Biochemist: What surface of the target does this antibody Fv cover?

Structural biologist: It covers a strand face and neighbouring helices of the ribonuclease P protein component from Micrococcales. The strands offer valines and a glycine flanked by arginines, while the helices present more arginine and lysine. The structures are computed, and the effect of each swap is inferred from those predictions rather than measured.

Biochemist: The target sequence is: MVVVQMRTHSMTDPGPTRVGFVVSKAVGDAVTRNRVKRILRHAVAARLSQIGEGQDIVIRALPSASHGVSTTGSRRLRAEVDTLLDRVCESSPSRPSPLVSR

The starting heavy and light chains, each numbered sequentially, are: VH: QVQLQESGPGLVAPSQSLSITCTVSGFSLTSYFVNWVRQPPGKGLEWLGMINTGGKTSYNSALKSRLSISKDNSKSQVFLKMNSLHTDDTARYYCARELYDNFDYWGQGTTVTVSS VL: DIVLTQSPASLSASVGETVTITCRASGNIDKELAWYQQKQGKSPQLLVYYSWILADGVPSRFSGSGSGTQYSLKINSLQPDDFGSYYCQHSDDHSMTFGGGTKLEIK

Co-folded model of the target and the binder:
Amino acid sequence: MVVVQMRTHSMTDPGPTRVGFVVSKAVGDAVTRNRVKRILRHAVAARLSQIGEGQDIVIRALPSASHGVSTTGSRRLRAEVDTLLDRVCESSPSRPSPLVSR
Amino acid sequence: QVQLQESGPGLVAPSQSLSITCTVSGFSLTSYFVNWVRQPPGKGLEWLGMINTGGKTSYNSALKSRLSISKDNSKSQVFLKMNSLHTDDTARYYCARELYDNFDYWGQGTTVTVSS
Amino acid sequence: DIVLTQSPASLSASVGETVTITCRASGNIDKELAWYQQKQGKSPQLLVYYSWILADGVPSRFSGSGSGTQYSLKINSLQPDDFGSYYCQHSDDHSMTFGGGTKLEIK
């Protein structure tokens, strides 16, 4: 339902970690998109301390993320985000950062 | 390799209709939205409309009464029709693939001149 | 419908300078803003989306920022290939709009 990407800032200007939530028209109408965004923001907020600073994180909702507005779908969407963030944290633990509110 | 190519009439008389074909390759029209954008000479970009994967369309409200967008998924073609042309419709016309509400691939565009 | 207002309409700068182009939205667009570059005689190319995310292959001397109604594109250390026109863009469920453009010219 989602793709997670993480890129490290330039070594010369590391800055705080930023998180982008890309939820396009392909996911659904404004109501559906706002609910998906809320689920994604909540899932990432719990994990920001593990990520550290100096990272750009992009979470892209695929069209199937529209299923995340149901009770069962929202649990699956959150679990998928947690799994993908675990993979990113395990593979790149090098730069902890303070939390950045989005 | 993702490509889009526009093919149009070049020169059209006022009051007539414009028909442009966008032929795509390297992706399926069942997986991506396609948009139409025009640019008058020396001017900025103007969005005309789009067609989604299921064939539903949206149009620029100022032009909606004159526009029609359709597609043929099996031929990998998207069609733009504009009625009741006048000289202000002279522009370069582009088709573009939409991904994440943005246009990641554009055709080279085709110039349409509306002149007597 | 959202209206995007770019400024300046044109800008002259030298190679190696840093420039900033702005885009103001008529209402809150929640970082749903893209930037395109159009070199003379060419099709537009996506540079930035979601206010700050660089498209694949775009040099890091380009950066986007902003939130709410105010957005900027910054180009550090201008190269000869950076001269051309720049457009901001926003879309919602029913429409899409471009800013009026900013022409970046060599000084």

What happens with light I53L?

Structural biologist: It is predicted to impair binding severely. Light Ile53, in CDR-L2, rests against target Val58 on the strand face. With leucine, the complex cannot be placed reliably. Moving the side chain's branch point may spoil the fit, but there are no dependable new contacts to confirm that. The starting design remains our template.

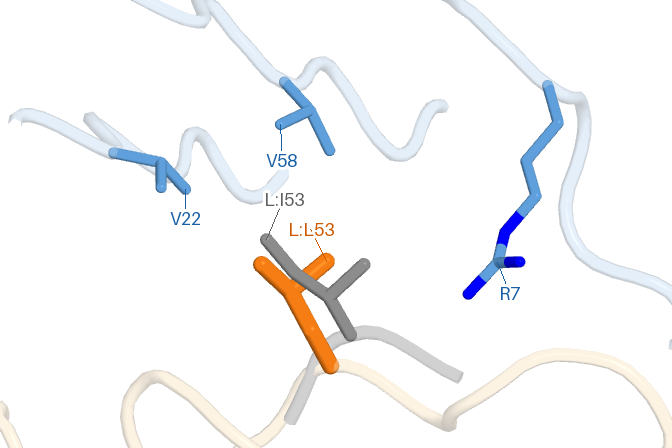
Light I53L is shown near target Arg7, Val22 and Val58, with the old side chain gray, the new one orange and target residues blue. Throughout, dashed lines are the polar contacts of just the one model drawn; the text counts only contacts that most of the models share.

Biochemist: How about heavy L99K+F103L?

Structural biologist: This pair is predicted to improve binding, and the candidate becomes the template. Neither CDR-H3 position touches the target consistently, before or after, but light Ser91 gains a hydrogen bond to target Lys25. The effect may be indirect, through loop shape, and neither swap can be credited alone.

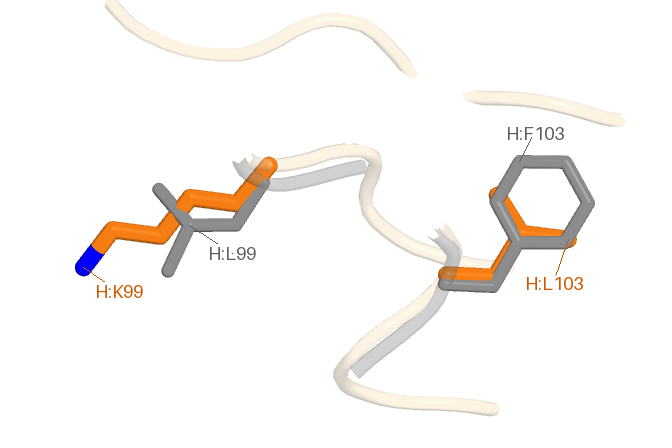
Heavy L99K+F103L is shown, with no target residue near enough to draw.

Biochemist: And heavy K56T?

Structural biologist: Predicted binding is essentially unchanged. Neither lysine nor threonine makes a lasting target contact from this CDR-H2 position, which probably explains the indifference. The template keeps lysine.

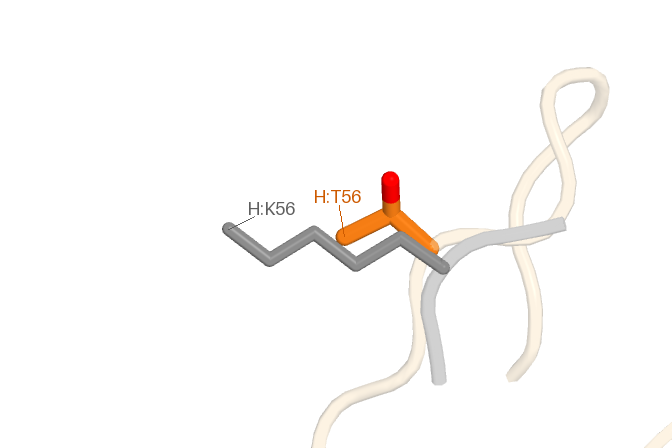
Heavy K56T appears without any target residue in drawing range.

Biochemist: What comes of heavy D101E + light Y50Q?

Structural biologist: Together they are predicted to diminish binding sharply. Heavy Asp101 lies against target Ser24 and holds target Lys25 through a salt bridge and a hydrogen bond to its backbone. The longer glutamate still touches that lysine but pairs with target Arg33. Light Tyr50 covers target Gly20, Phe21 and Val22, whereas glutamine only grazes the latter two.

Light Ser91 also loses its bond to target Lys25. New contacts, from light Tyr49 to target Val22 and a backbone hydrogen bond between light Asp92 and target Lys25, apparently fail to compensate. Either swap could be responsible.

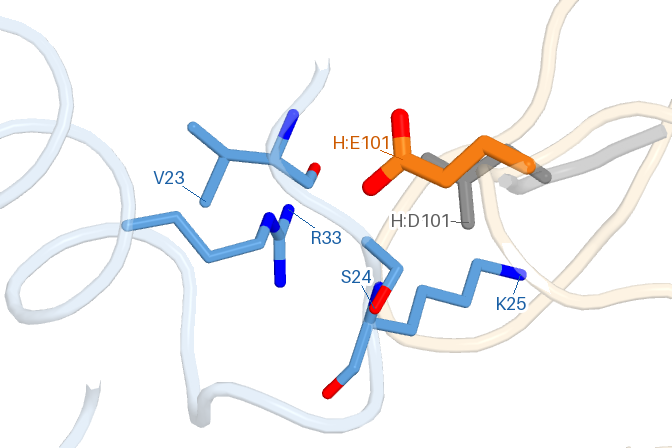
Heavy D101E is shown with target Val23, Ser24, Lys25 and Arg33.

Biochemist: What about light E32R+Y49K?

Structural biologist: That candidate is predicted to impair binding greatly. In the template, light Glu32 forms a salt bridge with target Lys37, and light Tyr49, a framework residue, hydrogen-bonds to target Arg60. No trustworthy arrangement emerges after the swaps. Both put positive charge opposite positive charge, so repulsion is plausible, though their effects cannot be separated.

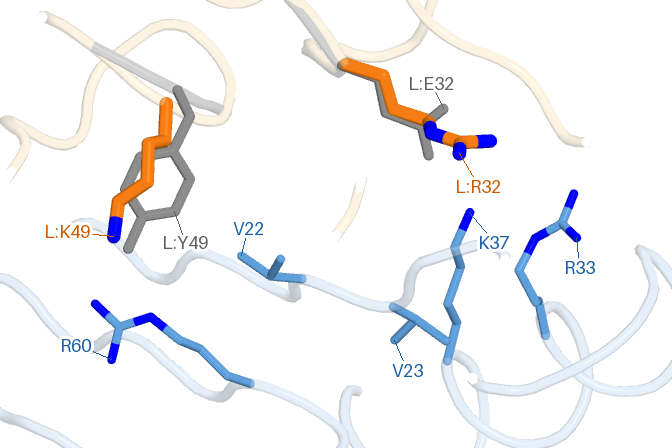
Light E32R+Y49K is laid onto the earlier design's pose, beside target Val22, Val23, Arg33, Lys37 and Arg60.

Biochemist: How does heavy Y100P fare?

Structural biologist: Proline here is predicted to diminish binding drastically. Heavy Tyr100 leans on target Val22 and Arg60, and the candidate has no well-defined docking position. Proline removes the aromatic ring and constrains the backbone, which may distort CDR-H3.

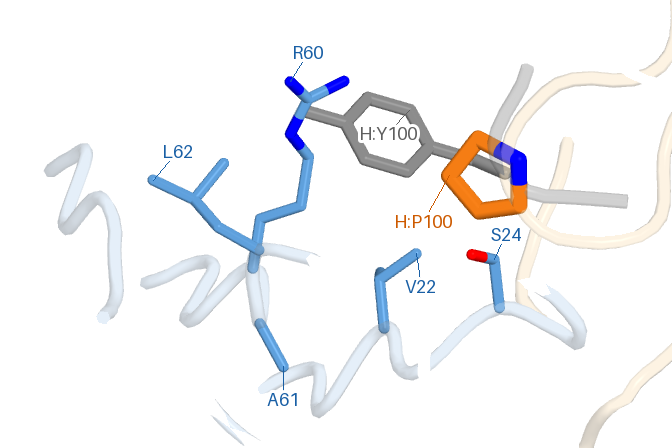
Heavy Y100P is drawn with target Val22, Ser24, Arg60, Ala61 and Leu62.

Biochemist: And light W52F?

Structural biologist: It is predicted to impair binding. Light Trp52 lies across target Arg18, Val19, Gly20 and Asp56. Phenylalanine reaches the same residues, and light Gly64 even gains a backbone hydrogen bond to target Arg18, so the contacts alone do not explain the decline. Perhaps the smaller ring covers the patch less fully.

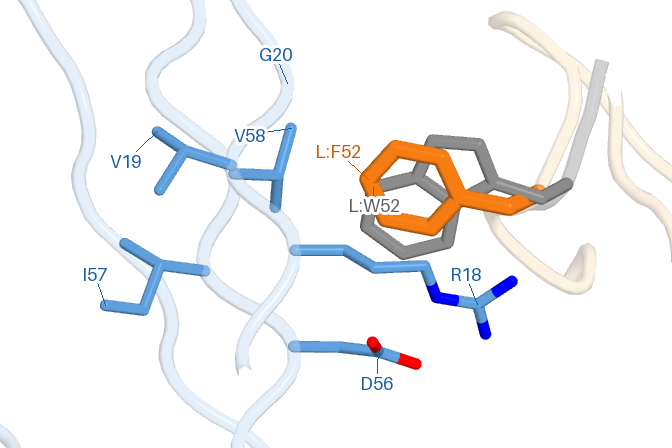
Light W52F is shown beside target Arg18, Val19, Gly20, Asp56, Ile57 and Val58.

Biochemist: What does heavy Y100Q + light W52D do?

Structural biologist: The combination is predicted to diminish binding severely. It removes the heavy-chain ring that meets target Val22 and Arg60, along with the light-chain ring spanning target Arg18 to Gly20 and Asp56. The resulting placement is too uncertain to interpret. Lost packing is a reasonable guess, but this candidate isolates neither swap.

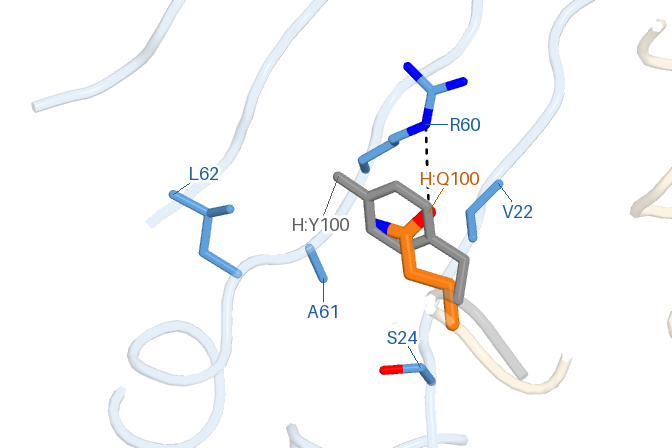
Heavy Y100Q appears with target Val22, Ser24, Arg60, Ala61 and Leu62.

Biochemist: What is the effect of light D30Y?

Structural biologist: This swap is predicted to impair binding greatly. Light Asp30, in CDR-L1, only brushes target Lys37 in the template, although it pairs with target Arg41 in the starting design. Tyrosine finds no stable partner. Meanwhile, light Tyr50 loses contact with target Phe21, and light Ser91 loses its bond to target Lys25. The negative charge may help orient the antibody against this basic surface.

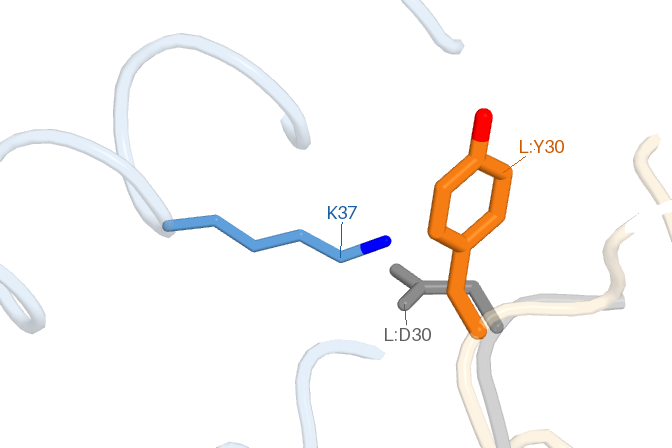
Light D30Y is shown with target Lys37.

Biochemist: How about light H94K?

Structural biologist: Binding is predicted to stay about level. This CDR-L3 position has no persistent target contact as histidine or lysine, so the added charge probably sits too far away to matter. The swap is not carried forward.

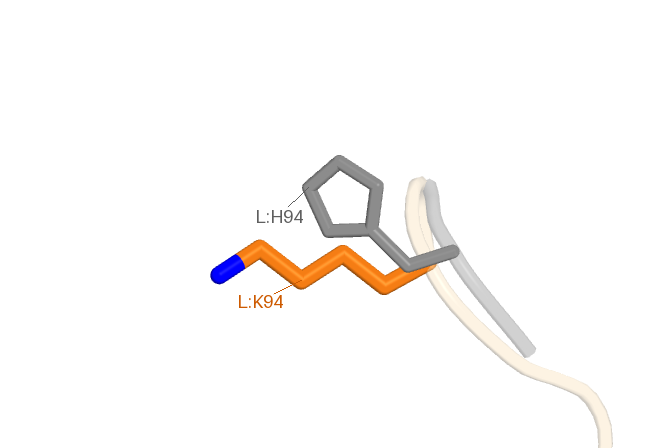
Light H94K is shown, with no target residue close enough to include.

Biochemist: And heavy D101S?

Structural biologist: It leaves predicted binding much as it is. Serine gives up aspartate's salt bridge and hydrogen bond to target Lys25 and only skims that residue. Neighbours may make up the difference: heavy Glu98 now packs against target Lys25, heavy Tyr100 against target Ser24, and light Tyr49 against target Val22. Even a well-connected residue can be replaceable, though the template retains aspartate.

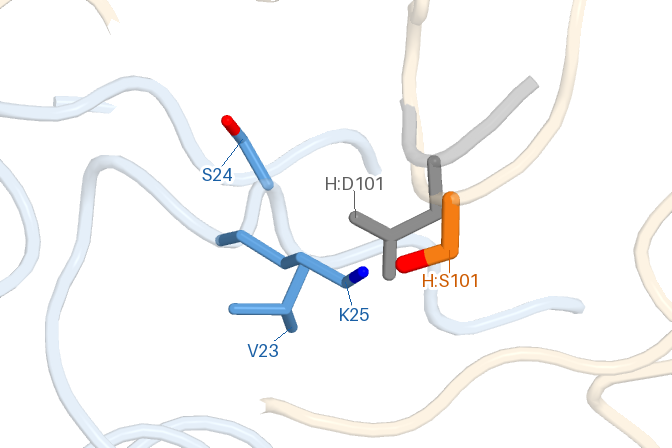
Heavy D101S is drawn beside target Val23, Ser24 and Lys25.

Biochemist: What happens with heavy D101W + light Y49F?

Structural biologist: These swaps are predicted to diminish binding steeply. They remove the carboxylate that holds target Lys25 and the hydroxyl that bonds to target Arg60, and no reliable complex results. Since serine is tolerated at heavy 101, tryptophan's bulk is a likelier problem than the lost charge, but the light swap may contribute too.

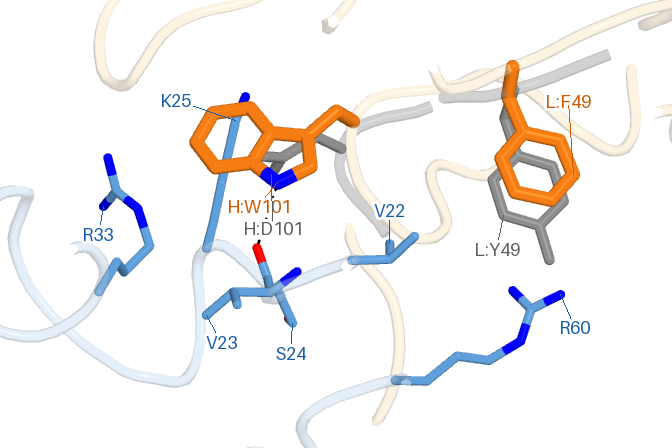
Heavy D101W + light Y49F is shown with target Val22, Val23, Ser24, Lys25, Arg33 and Arg60.

Biochemist: What about heavy F33M + light I53L?

Structural biologist: The candidate is predicted to impair binding severely. Heavy Phe33, in CDR-H1, contacts target Lys25 and Ala26, while methionine keeps only the lysine. Light Leu53 still meets target Val58, but the bond from light Ser91 to target Lys25 disappears. Light I53L fares very poorly alone in the starting design, so methionine need not be the cause.

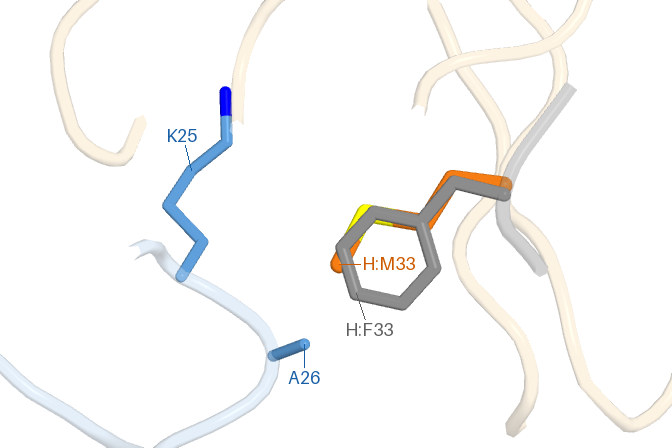
Heavy F33M appears next to target Lys25 and Ala26.

Biochemist: How does heavy Y100D fare?

Structural biologist: Aspartate is predicted to boost binding, and it joins the template. It preserves tyrosine's contacts with target Val22 and Arg60 and adds a salt bridge to that arginine, the likely source of the gain. A ring thus seems unnecessary here, which suggests that proline's problem lies in backbone shape.

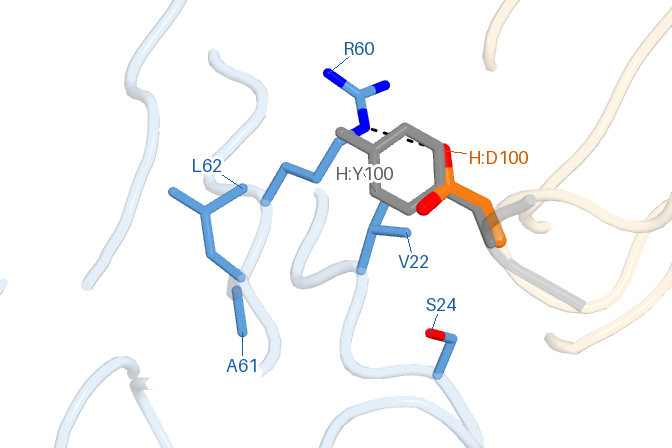
Heavy Y100D is shown among target Val22, Ser24, Arg60, Ala61 and Leu62.

Biochemist: And heavy F33L + light Y49F?

Structural biologist: Against the updated template, they are predicted to diminish binding. Heavy Phe33 presses against target Lys25, which leucine scarcely reaches. Light Tyr49 hydrogen-bonds to target Arg60, whereas phenylalanine, lacking the hydroxyl, makes only glancing contact with target Val22 and Arg60. Both sites loosen, so either could account for the decline.

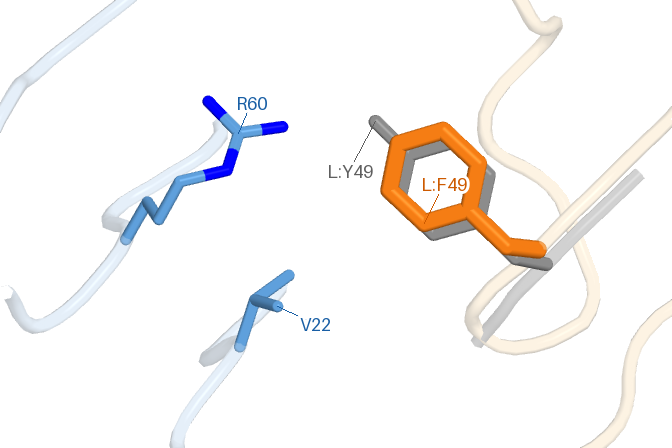
Light Y49F is drawn with target Val22 and Arg60.

Biochemist: What does light I53W do?

Structural biologist: It is predicted to improve binding and is carried forward. Where isoleucine touches only target Val58, tryptophan spreads over target Gln5, Met6, Arg7, Asp56, Ile57 and Val58. Light Leu54 gains a backbone hydrogen bond to target Arg7, and light Tyr49 gains contact with target Val22.

The wider coverage seems to outweigh the costs: light Tyr49 loses its hydrogen bond to target Arg60, and heavy Lys99 now sits near that similarly charged residue. Leucine changes shape without adding such reach, which may explain the contrast.

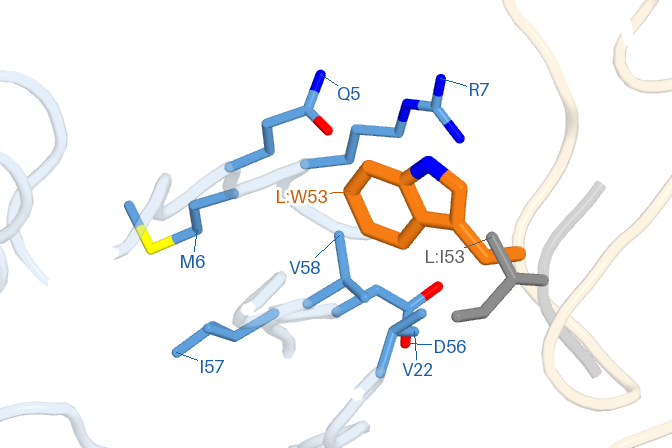
Light I53W is shown with target Gln5, Met6, Arg7, Val22, Asp56, Ile57 and Val58.

Biochemist: Which design comes out best overall?

Structural biologist: The one carrying heavy L99K+F103L+Y100D and light I53W, a combination predicted to boost binding greatly over the start.

Its sequences are: VH: QVQLQESGPGLVAPSQSLSITCTVSGFSLTSYFVNWVRQPPGKGLEWLGMINTGGKTSYNSALKSRLSISKDNSKSQVFLKMNSLHTDDTARYYCAREKDDNLDYWGQGTTVTVSS VL: DIVLTQSPASLSASVGETVTITCRASGNIDKELAWYQQKQGKSPQLLVYYSWWLADGVPSRFSGSGSGTQYSLKINSLQPDDFGSYYCQHSDDHSMTFGGGTKLEIK

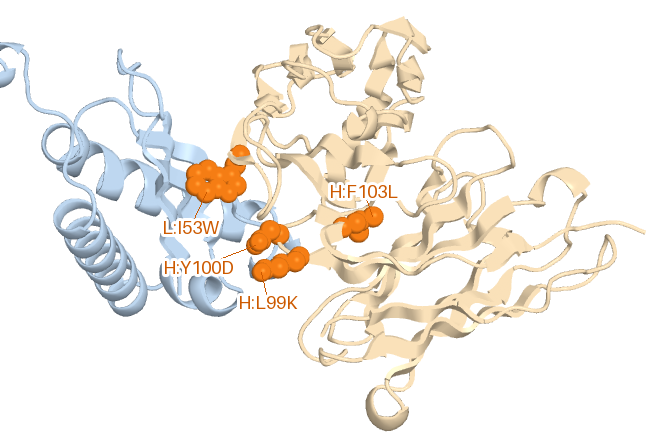
The whole final complex is shown with the target pale blue, the binder pale orange and side chains that differ from the start as orange spheres.

Biochemist: So what does this target want from a binder?

Structural biologist: The predictions favor broad aromatic side chains over the strands, with acidic ones facing the surrounding positive charges. Light Tyr50, Trp52 and Trp53 cover the strand face, and single swaps support tryptophan at both 52 and 53. Light Tyr49 and heavy Phe33 also seem worth keeping, although that evidence comes from paired swaps.

In the final model, heavy Asp100 pairs with target Arg60, and heavy Glu98 and Asp101 with target Lys25, though serine also serves at heavy 101. Light Asp30, Glu32, Asp56 and Asp93 pair with target Arg41, Lys37, Arg7 and Arg33, respectively. Heavy Lys99 and Leu103 are favored together, apparently indirectly.

The predictions argue against proline at heavy 100, leucine at light 53, a smaller ring at light 52 and tyrosine at light 30. More tentatively, they discourage larger residues at heavy 101 and positive charges at light 32 and 49.